Interviewer: An exposed strand edge needs hydrogen-bond partners, the greasy patch beside it needs covering, and charges surround both. How does a minibinder meet those demands on pterin-4-alpha-carbinolamine dehydratase?

The target sequence: MSTLNQAHCEACSAGAPQVSEAELPELLRQIPDWNIEVRDSVMQLEKVFLFKNFKFALAFTNAVGEIAEAEGHHPGLLTEWGKVTVTWWSHSIKGLHRNDFIMAARTDEVAAKAEGRK

The starting binder: DEIARLLRLFLRIAEENPDPRIILRNDRRRGERIEFEVDPDGFIVIRYEEDGKELIVRFSREQAREAIRVMEEVLNQ

Computed backbone of the complex, before any changes:
Amino acid sequence: MSTLNQAHCEACSAGAPQVSEAELPELLRQIPDWNIEVRDSVMQLEKVFLFKNFKFALAFTNAVGEIAEAEGHHPGLLTEWGKVTVTWWSHSIKGLHRNDFIMAARTDEVAAKAEGRK
Amino acid sequence: DEIARLLRLFLRIAEENPDPRIILRNDRRRGERIEFEVDPDGFIVIRYEEDGKELIVRFSREQAREAIRVMEEVLNQ
Repeated sequence: MSTLNQAHCEACSAGAPQVSEAELPELLRQIPDWNIEVRDSVMQLEKVFLFKNFKFALAFTNAVGEIAEAEGHHPGLLTEWGKVTVTWWSHSIKGLHRNDFIMAARTDEVAAKAEGRK
Repeated sequence: DEIARLLRLFLRIAEENPDPRIILRNDRRRGERIEFEVDPDGFIVIRYEEDGKELIVRFSREQAREAIRVMEEVLNQ
């Protein structure tokens, strides 16, 4: 069982350090199939989830939105017919915080219970 | 320097993760990206894509370390 999926997000101020390069391999092991995306020098966690149609994709999108509201940490969500792209990063530090890995792991749990996955 | 840093980070991640991937996107050019991955034979693969055109470079891990050294040396003149 991944320790990330049982953790809760912490407050992340603009001065908080990004996760270190030494920490990344271990954290990524806990969230397999999440990619590192670097956009405008901002490191982000991103994963694509596939669904049978738009209705299931939208329901998953809303479920991820609910955990985001509960933890006070919010992702990028791109919902298309049969496909949801979820992107986690911390805007205040323009990079990755442990919270992003926690939320990625919880996103995987939401996906595991989601209907209509392809 | 960003490419060298990401390649160094990628090598570290690849030691502990079986199928790592880092994707660098150039937000100044639409469709431009650089992808770091490991192929089935264990080589470090860098894929550069722009507007449907692709350049692929394969390195052994030692070649990748040397490329990092060269890039960092040039940047630190």

Designer: Its first strand pairs with that edge, while its first helix covers the patch. Every structure and binding effect here is computed, not measured. Residues belong to the binder unless we call them the target's.

Interviewer: Take p.Ile23Val with p.Val70Ile. Ile23 pairs its backbone with target Ile36 and Val38 and rests against target Glu37; Val70 has no steady contact. Is binding preserved?

Designer: No, predicted binding is greatly reduced. The mutant has no reliable placement on the target, so contacts cannot explain the loss.

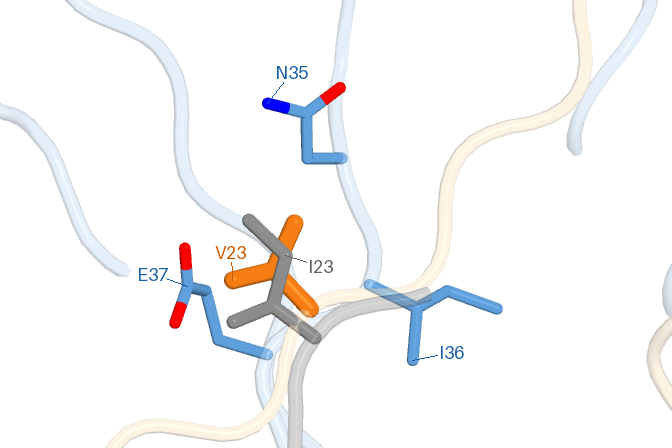
p.Ile23Val overlaid on the earlier pose near target Asn35, Ile36 and Glu37, with old side chains gray, new ones orange and target residues blue. The close-ups each come from a single predicted structure, whose polar contacts are dashed; the description keeps to bonds found in a majority of the models.

Interviewer: Consider p.Leu6Met, p.Arg21Lys and p.Ser60Thr. Leu6 touches target Val38, Arg21 touches target Asn35 and pairs with target Ile36, and Ser60 has no steady partner. Does this mutant lose affinity?

Designer: Yes, predicted affinity is lost. Its position is uncertain, and no single swap can be blamed.

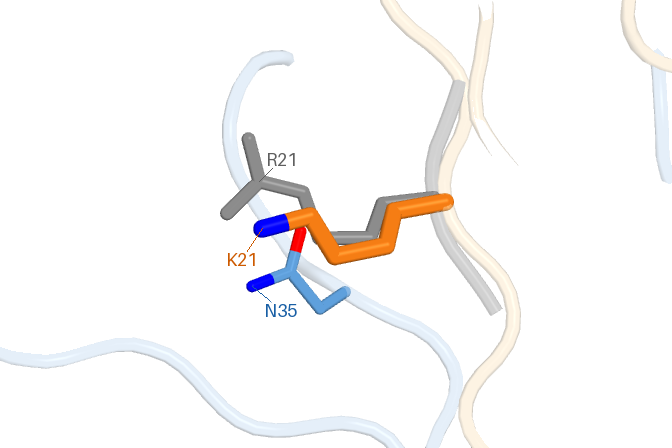
p.Arg21Lys beside target Asn35.

Interviewer: Ile22 lies against target Ile36, and Leu24 against target Val38. Briefly: p.Ile22Tyr plus p.Leu24Met, and binding?

Designer: They impair it severely in the prediction. No clear pose emerges. Tyrosine's bulky ring may crowd the space between strand and helix.

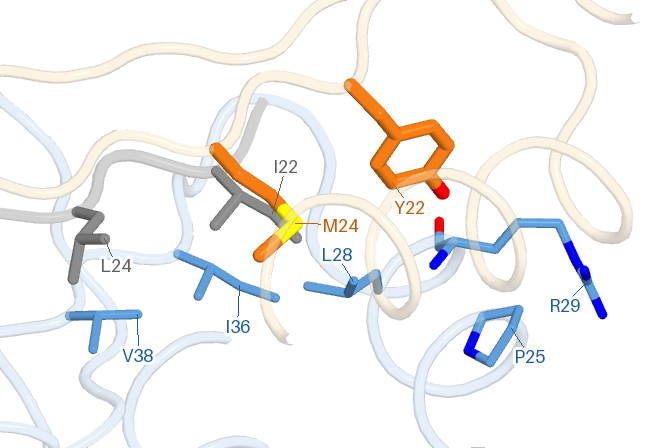
p.Ile22Tyr and p.Leu24Met overlaid on the earlier pose, with target Pro25, Leu28, Arg29, Ile36 and Val38.

Interviewer: Leu24 contacts target Val38. Arg25 pairs with that residue's backbone, forms a salt bridge with target Glu37 and leans on the like-charged target Arg39. How do p.Leu24Tyr and p.Arg25Lys alter the interaction?

Designer: The modelled interaction is diminished. Tyr24 still touches target Val38. Lys25 keeps the bridge and pairing, adding a backbone hydrogen bond to target Asp40, but leaves target Arg39, while Arg12 loses target Glu21. Positive charge alone may not replace arginine's broad, flat tip, though the tyrosine could equally be responsible.

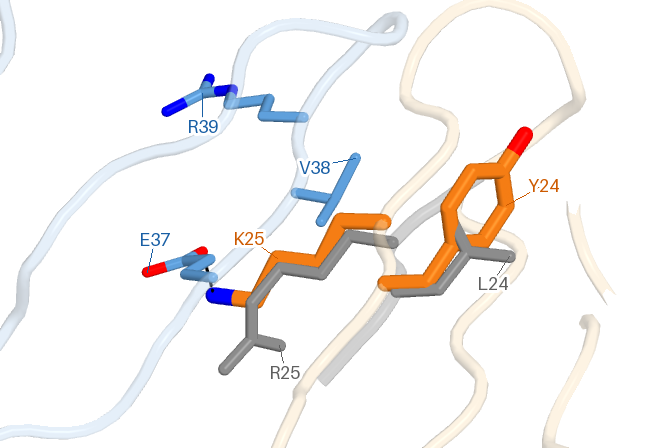
p.Arg25Lys and p.Leu24Tyr with target Glu37, Val38 and Arg39.

Interviewer: Now p.Ile23Val, p.Leu24Ile and p.Asp27Ser. Ile23 and Leu24 line the target strand, and Asp27 sits near the like-charged target Asp40. Is binding preserved?

Designer: No, it's predicted to fall sharply. Removing a repulsion sounds helpful, but without a dependable pose the loss goes unexplained.

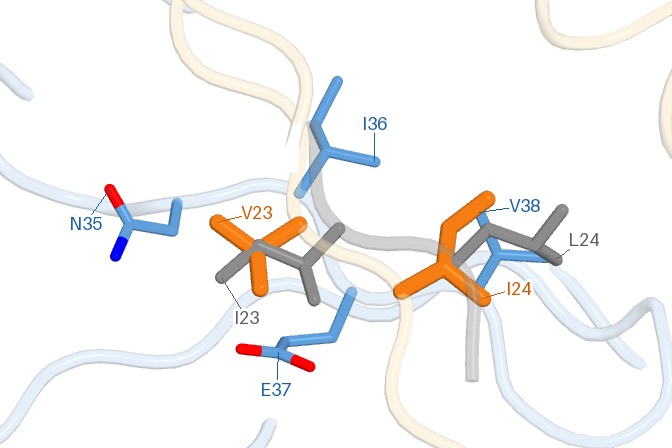
p.Ile23Val and p.Leu24Ile overlaid on the earlier pose, with target Asn35, Ile36, Glu37 and Val38.

Interviewer: Arg12 lies against target Glu21 and Pro25, and Leu24 against target Val38. Does the mutant with p.Arg12Leu and p.Leu24Ile lose affinity?

Designer: Yes, a great deal of predicted affinity. Its placement is unresolved, leaving the cause open.

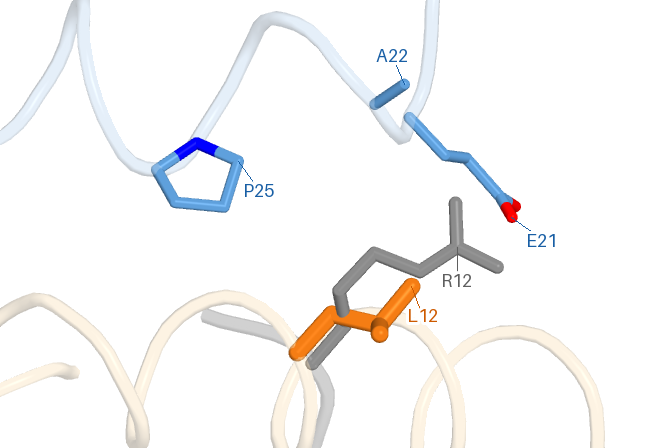
p.Arg12Leu with target Glu21, Ala22 and Pro25.

Interviewer: Arg25 bridges to target Glu37, and Asp27 neighbors target Asp40. What do p.Arg25Tyr and p.Asp27Lys do to binding?

Designer: They impair it heavily, as computed. No trustworthy pose remains. Lysine could complement target Asp40, but tyrosine cannot form the salt bridge, which may matter more.

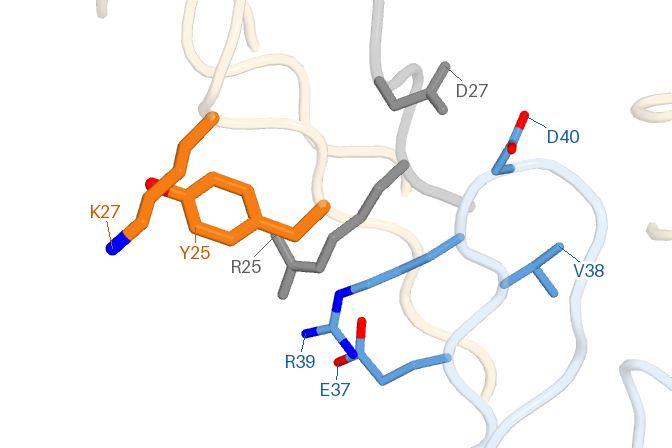
p.Arg25Tyr and p.Asp27Lys overlaid on the earlier pose, with target Glu37, Val38, Arg39 and Asp40.

Interviewer: Leu6 covers target Val38, Glu16 touches target Pro25 and bridges to target Arg29, and Arg25 bridges to target Glu37. State how p.Leu6Ser, p.Glu16Tyr and p.Arg25Leu alter the interaction.

Designer: The predicted interaction is greatly diminished, with no settled pose. Giving up both charge pairs and a greasy side chain is plausibly too much.

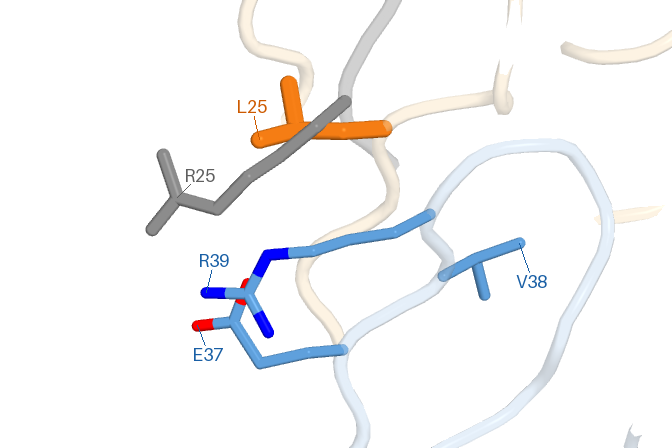
p.Arg25Leu overlaid on the earlier pose, with target Glu37, Val38 and Arg39.

Interviewer: Leu6 meets target Val38, and Ile23 meets target Glu37. Is binding preserved with p.Leu6Tyr and p.Ile23Leu?

Designer: No, modelled binding is reduced, and the placement is doubtful. Tyrosine may be too large there, and leucine suits strands less than isoleucine does.

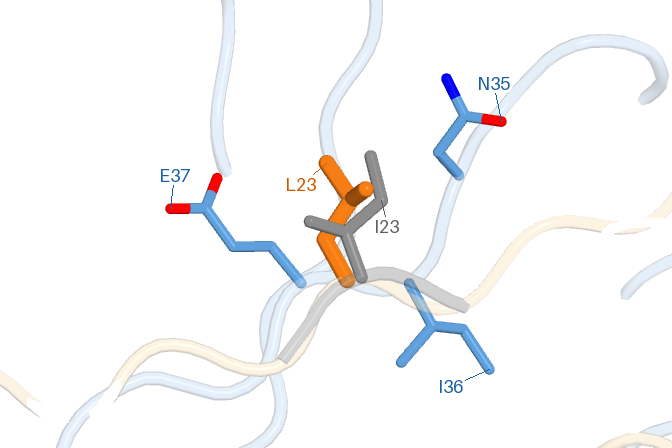
p.Ile23Leu with target Asn35, Ile36 and Glu37.

Interviewer: In the helix, Leu6 touches target Val38, and Arg12 touches target Glu21 and Pro25. Do p.Leu6Ile and p.Arg12Thr cost affinity?

Designer: Yes, the predicted loss is large. There is no firm pose to inspect, but both new side chains branch close to the backbone, which helices tend to disfavor.

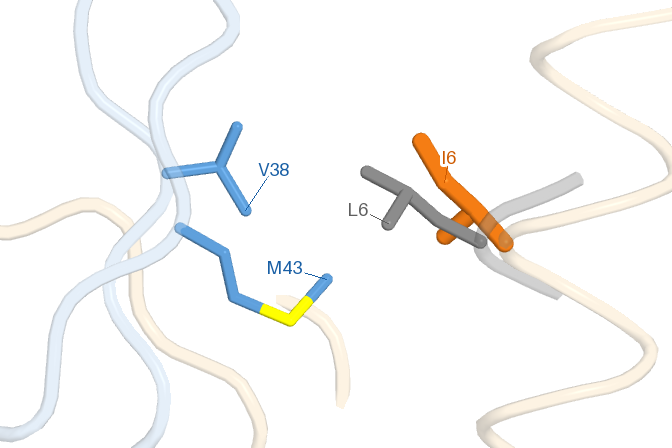
p.Leu6Ile overlaid on the earlier pose, with target Val38 and Met43.

Interviewer: Ile13 rests on target Leu28, and Arg25 spans target Glu37 and Arg39. Briefly: p.Ile13Met plus p.Arg25Ser?

Designer: They impair predicted binding greatly, leaving the pose undetermined. Serine is short and uncharged, so the missing salt bridge is again a suspect.

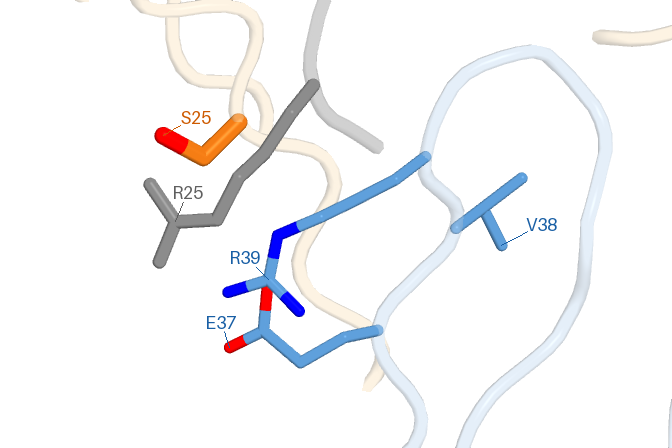
p.Arg25Ser overlaid on the earlier pose, with target Glu37, Val38 and Arg39.

Interviewer: Take p.Pro20Ile, p.Arg21Lys and p.Ile23Val. Pro20 has no steady contact, while Arg21 and Ile23 pair with the target strand, touching its Asn35 and Glu37. How does the interaction change?

Designer: The predicted interaction is enhanced, and all three swaps enter the running best. Ile20 reaches target Leu28, Lys21 and Val23 keep the old contacts, and Arg12 shifts from target Glu21 to target Ala22. The other two swaps appeared in weaker mutants, so Ile20's hydrophobic contact is the likeliest reason, though it isn't isolated.

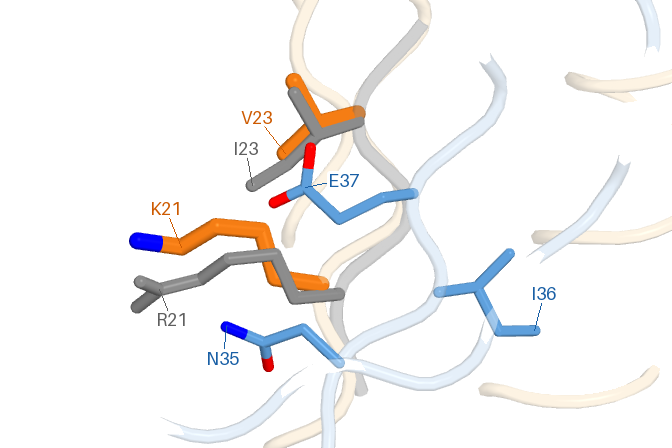
p.Ile23Val and p.Arg21Lys with target Asn35, Ile36 and Glu37.

Interviewer: In that running best, Leu24 touches target Val38, and Asp27 presses against target Asp40. Is binding preserved with p.Leu24Ile and p.Asp27Ser?

Designer: Preserved and improved, by prediction, so both carry forward. Ile24 still meets target Val38. Ser27 hydrogen-bonds to target Asp40, Arg25 gains a backbone bond to it, and Glu2 nestles against target Ser41. Replacing repulsion with hydrogen bonding probably helps. Yet these swaps scored poorly alongside Val23 before Ile20 and Lys21 were present, so context matters.

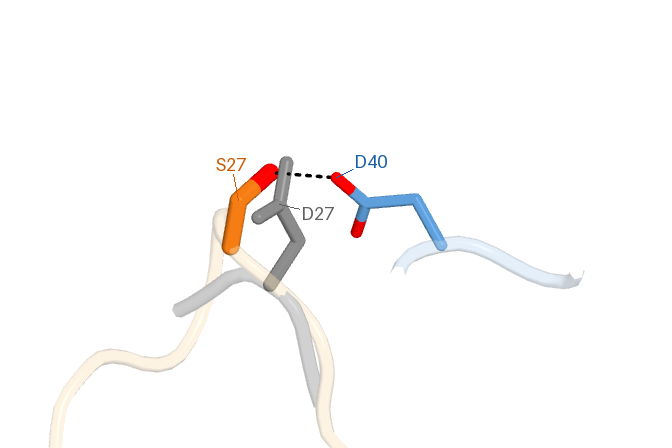
p.Asp27Ser beside target Asp40.

Interviewer: Leu6 covers target Val38, and Ile13 now touches target Leu24 and Leu28. Does the mutant with p.Leu6Met and p.Ile13Val lose affinity?

Designer: Yes, predicted affinity drops steeply, and no convincing pose survives. Every mutant replacing Leu6 has fared worse, hinting that its shape matters, though it never changes alone.

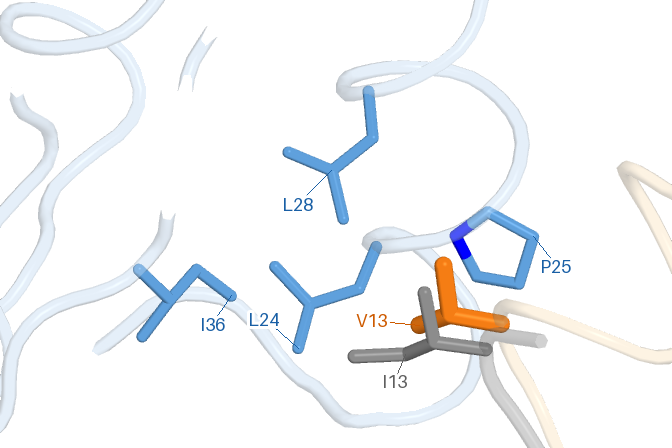
p.Ile13Val with target Leu24, Pro25, Leu28 and Ile36.

Interviewer: Arg12 now touches target Ala22, and the binder's own Glu37 has no steady target contact. What do p.Arg12Phe and p.Glu37Ser do to binding?

Designer: They improve it in the model, and both join the running best. Phe12 covers target Ala22 and Pro25, while Ser37 finds no steady partner. A flat ring plausibly suits that shallow nonpolar surface better than leucine or threonine, although the backgrounds differ and Ser37 could contribute indirectly.

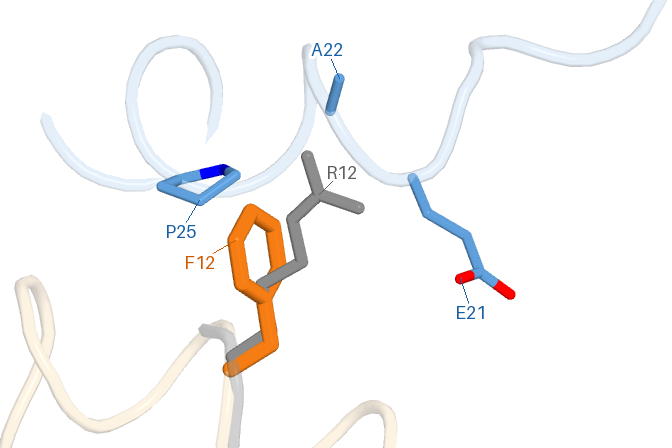
p.Arg12Phe with target Glu21, Ala22 and Pro25.

Interviewer: Leu9 touches target Glu21 and Leu24, and Ile20 touches target Leu28. State how p.Leu9Ile and p.Ile20Asn alter the interaction.

Designer: The computed interaction is greatly diminished. Ile9 loses target Leu24, and Asn20 trades target Leu28 for a hydrogen bond to target Trp34's backbone. Phe12 gains target Glu21, but Asn17 releases target Arg29 and Lys21 stops resting on target Asn35. The new contacts apparently cannot repay the lost hydrophobic cover.

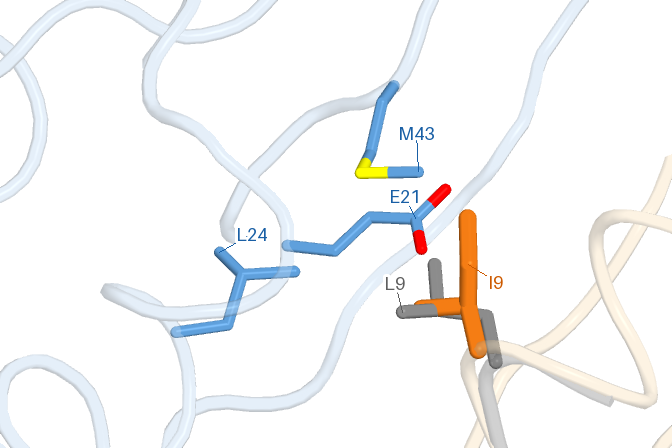
p.Leu9Ile with target Glu21, Leu24 and Met43.

Interviewer: Ile13 contacts target Leu24 and Leu28, while Asp19 only grazes target Asn35. Is binding preserved with p.Ile13Val and p.Asp19Gly?

Designer: Yes, predicted binding is essentially preserved, and the running best stays unchanged. Val13 keeps both leucines and adds target Pro25; Gly19 remains peripheral. Asn17 gains target Leu28, and Ile20 gains target Asn35. Valine seems adequate here, casting more suspicion on its earlier partner, Met6.

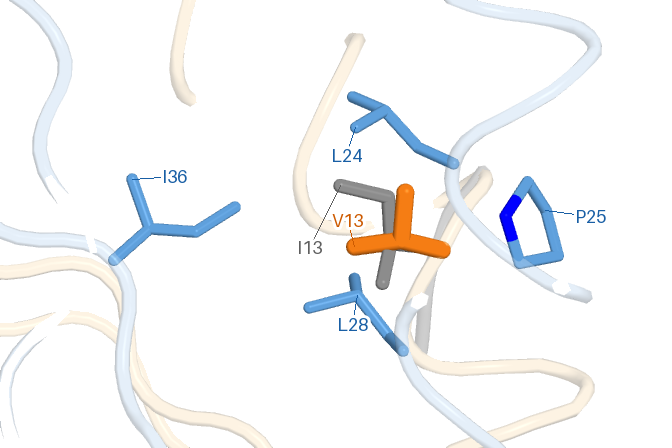
p.Ile13Val with target Leu24, Pro25, Leu28 and Ile36.

Interviewer: Val23 pairs with the target strand and touches its Glu37, while Ile24 now just brushes target Val38. Do p.Val23Ala and p.Ile24Met cost affinity?

Designer: No, predicted affinity is preserved, though neither swap is kept. Ala23 loses the side-chain contact but retains the pairing, Met24 skims target Glu37 and Val38, and Arg33 gains a salt bridge to target Glu37. Position 23 seems to contribute mainly through its backbone.

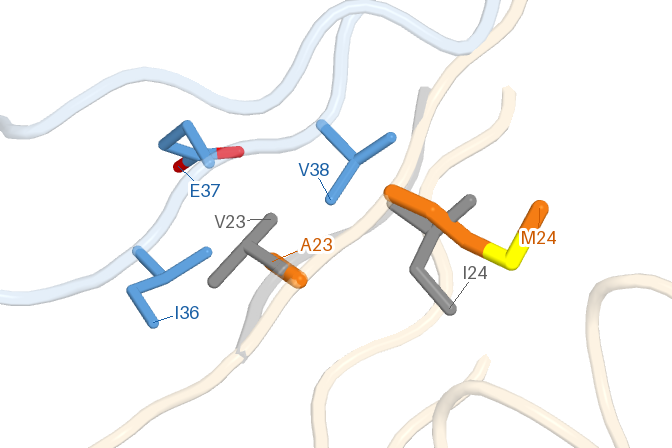
p.Val23Ala and p.Ile24Met with target Ile36, Glu37 and Val38.

Interviewer: Which design comes out best overall?

Designer: The one carrying p.Arg12Phe, p.Pro20Ile, p.Arg21Lys, p.Ile23Val, p.Leu24Ile, p.Asp27Ser and p.Glu37Ser. It is predicted to bind far better than the start, with a confidently modelled interface.

Its sequence: DEIARLLRLFLFIAEENPDIKIVIRNSRRRGERIEFSVDPDGFIVIRYEEDGKELIVRFSREQAREAIRVMEEVLNQ

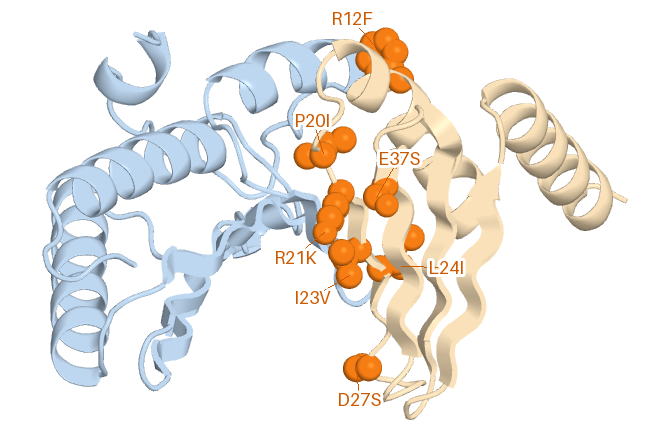
The whole final complex, with the target pale blue, the binder pale orange and side chains that differ from the start as orange spheres.

Interviewer: So what does this target want?

Designer: The predictions favor a strand whose backbone, at positions 21, 23 and 25, pairs with target Ile36, Val38 and Asp40. They favor arginine at 25 for target Glu37, and a small, neutral hydrogen-bonder at 27 for target Asp40. Alongside, they favor hydrophobic cover: Leu6 on target Val38, Leu9 on target Leu24, Ile22 on target Ile36, isoleucine or valine at 13 and isoleucine at 20 on target Leu28, and an aromatic ring at 12 over target Ala22 and Pro25. Side chains at 23 and 24 appear more forgiving once the rest is in place.

They argue against replacing Leu6 or Arg25, putting tyrosine at 22 or 24, making position 20 polar, or facing target Asp40 with another acid. Since every mutant combines swaps, each preference remains an inference.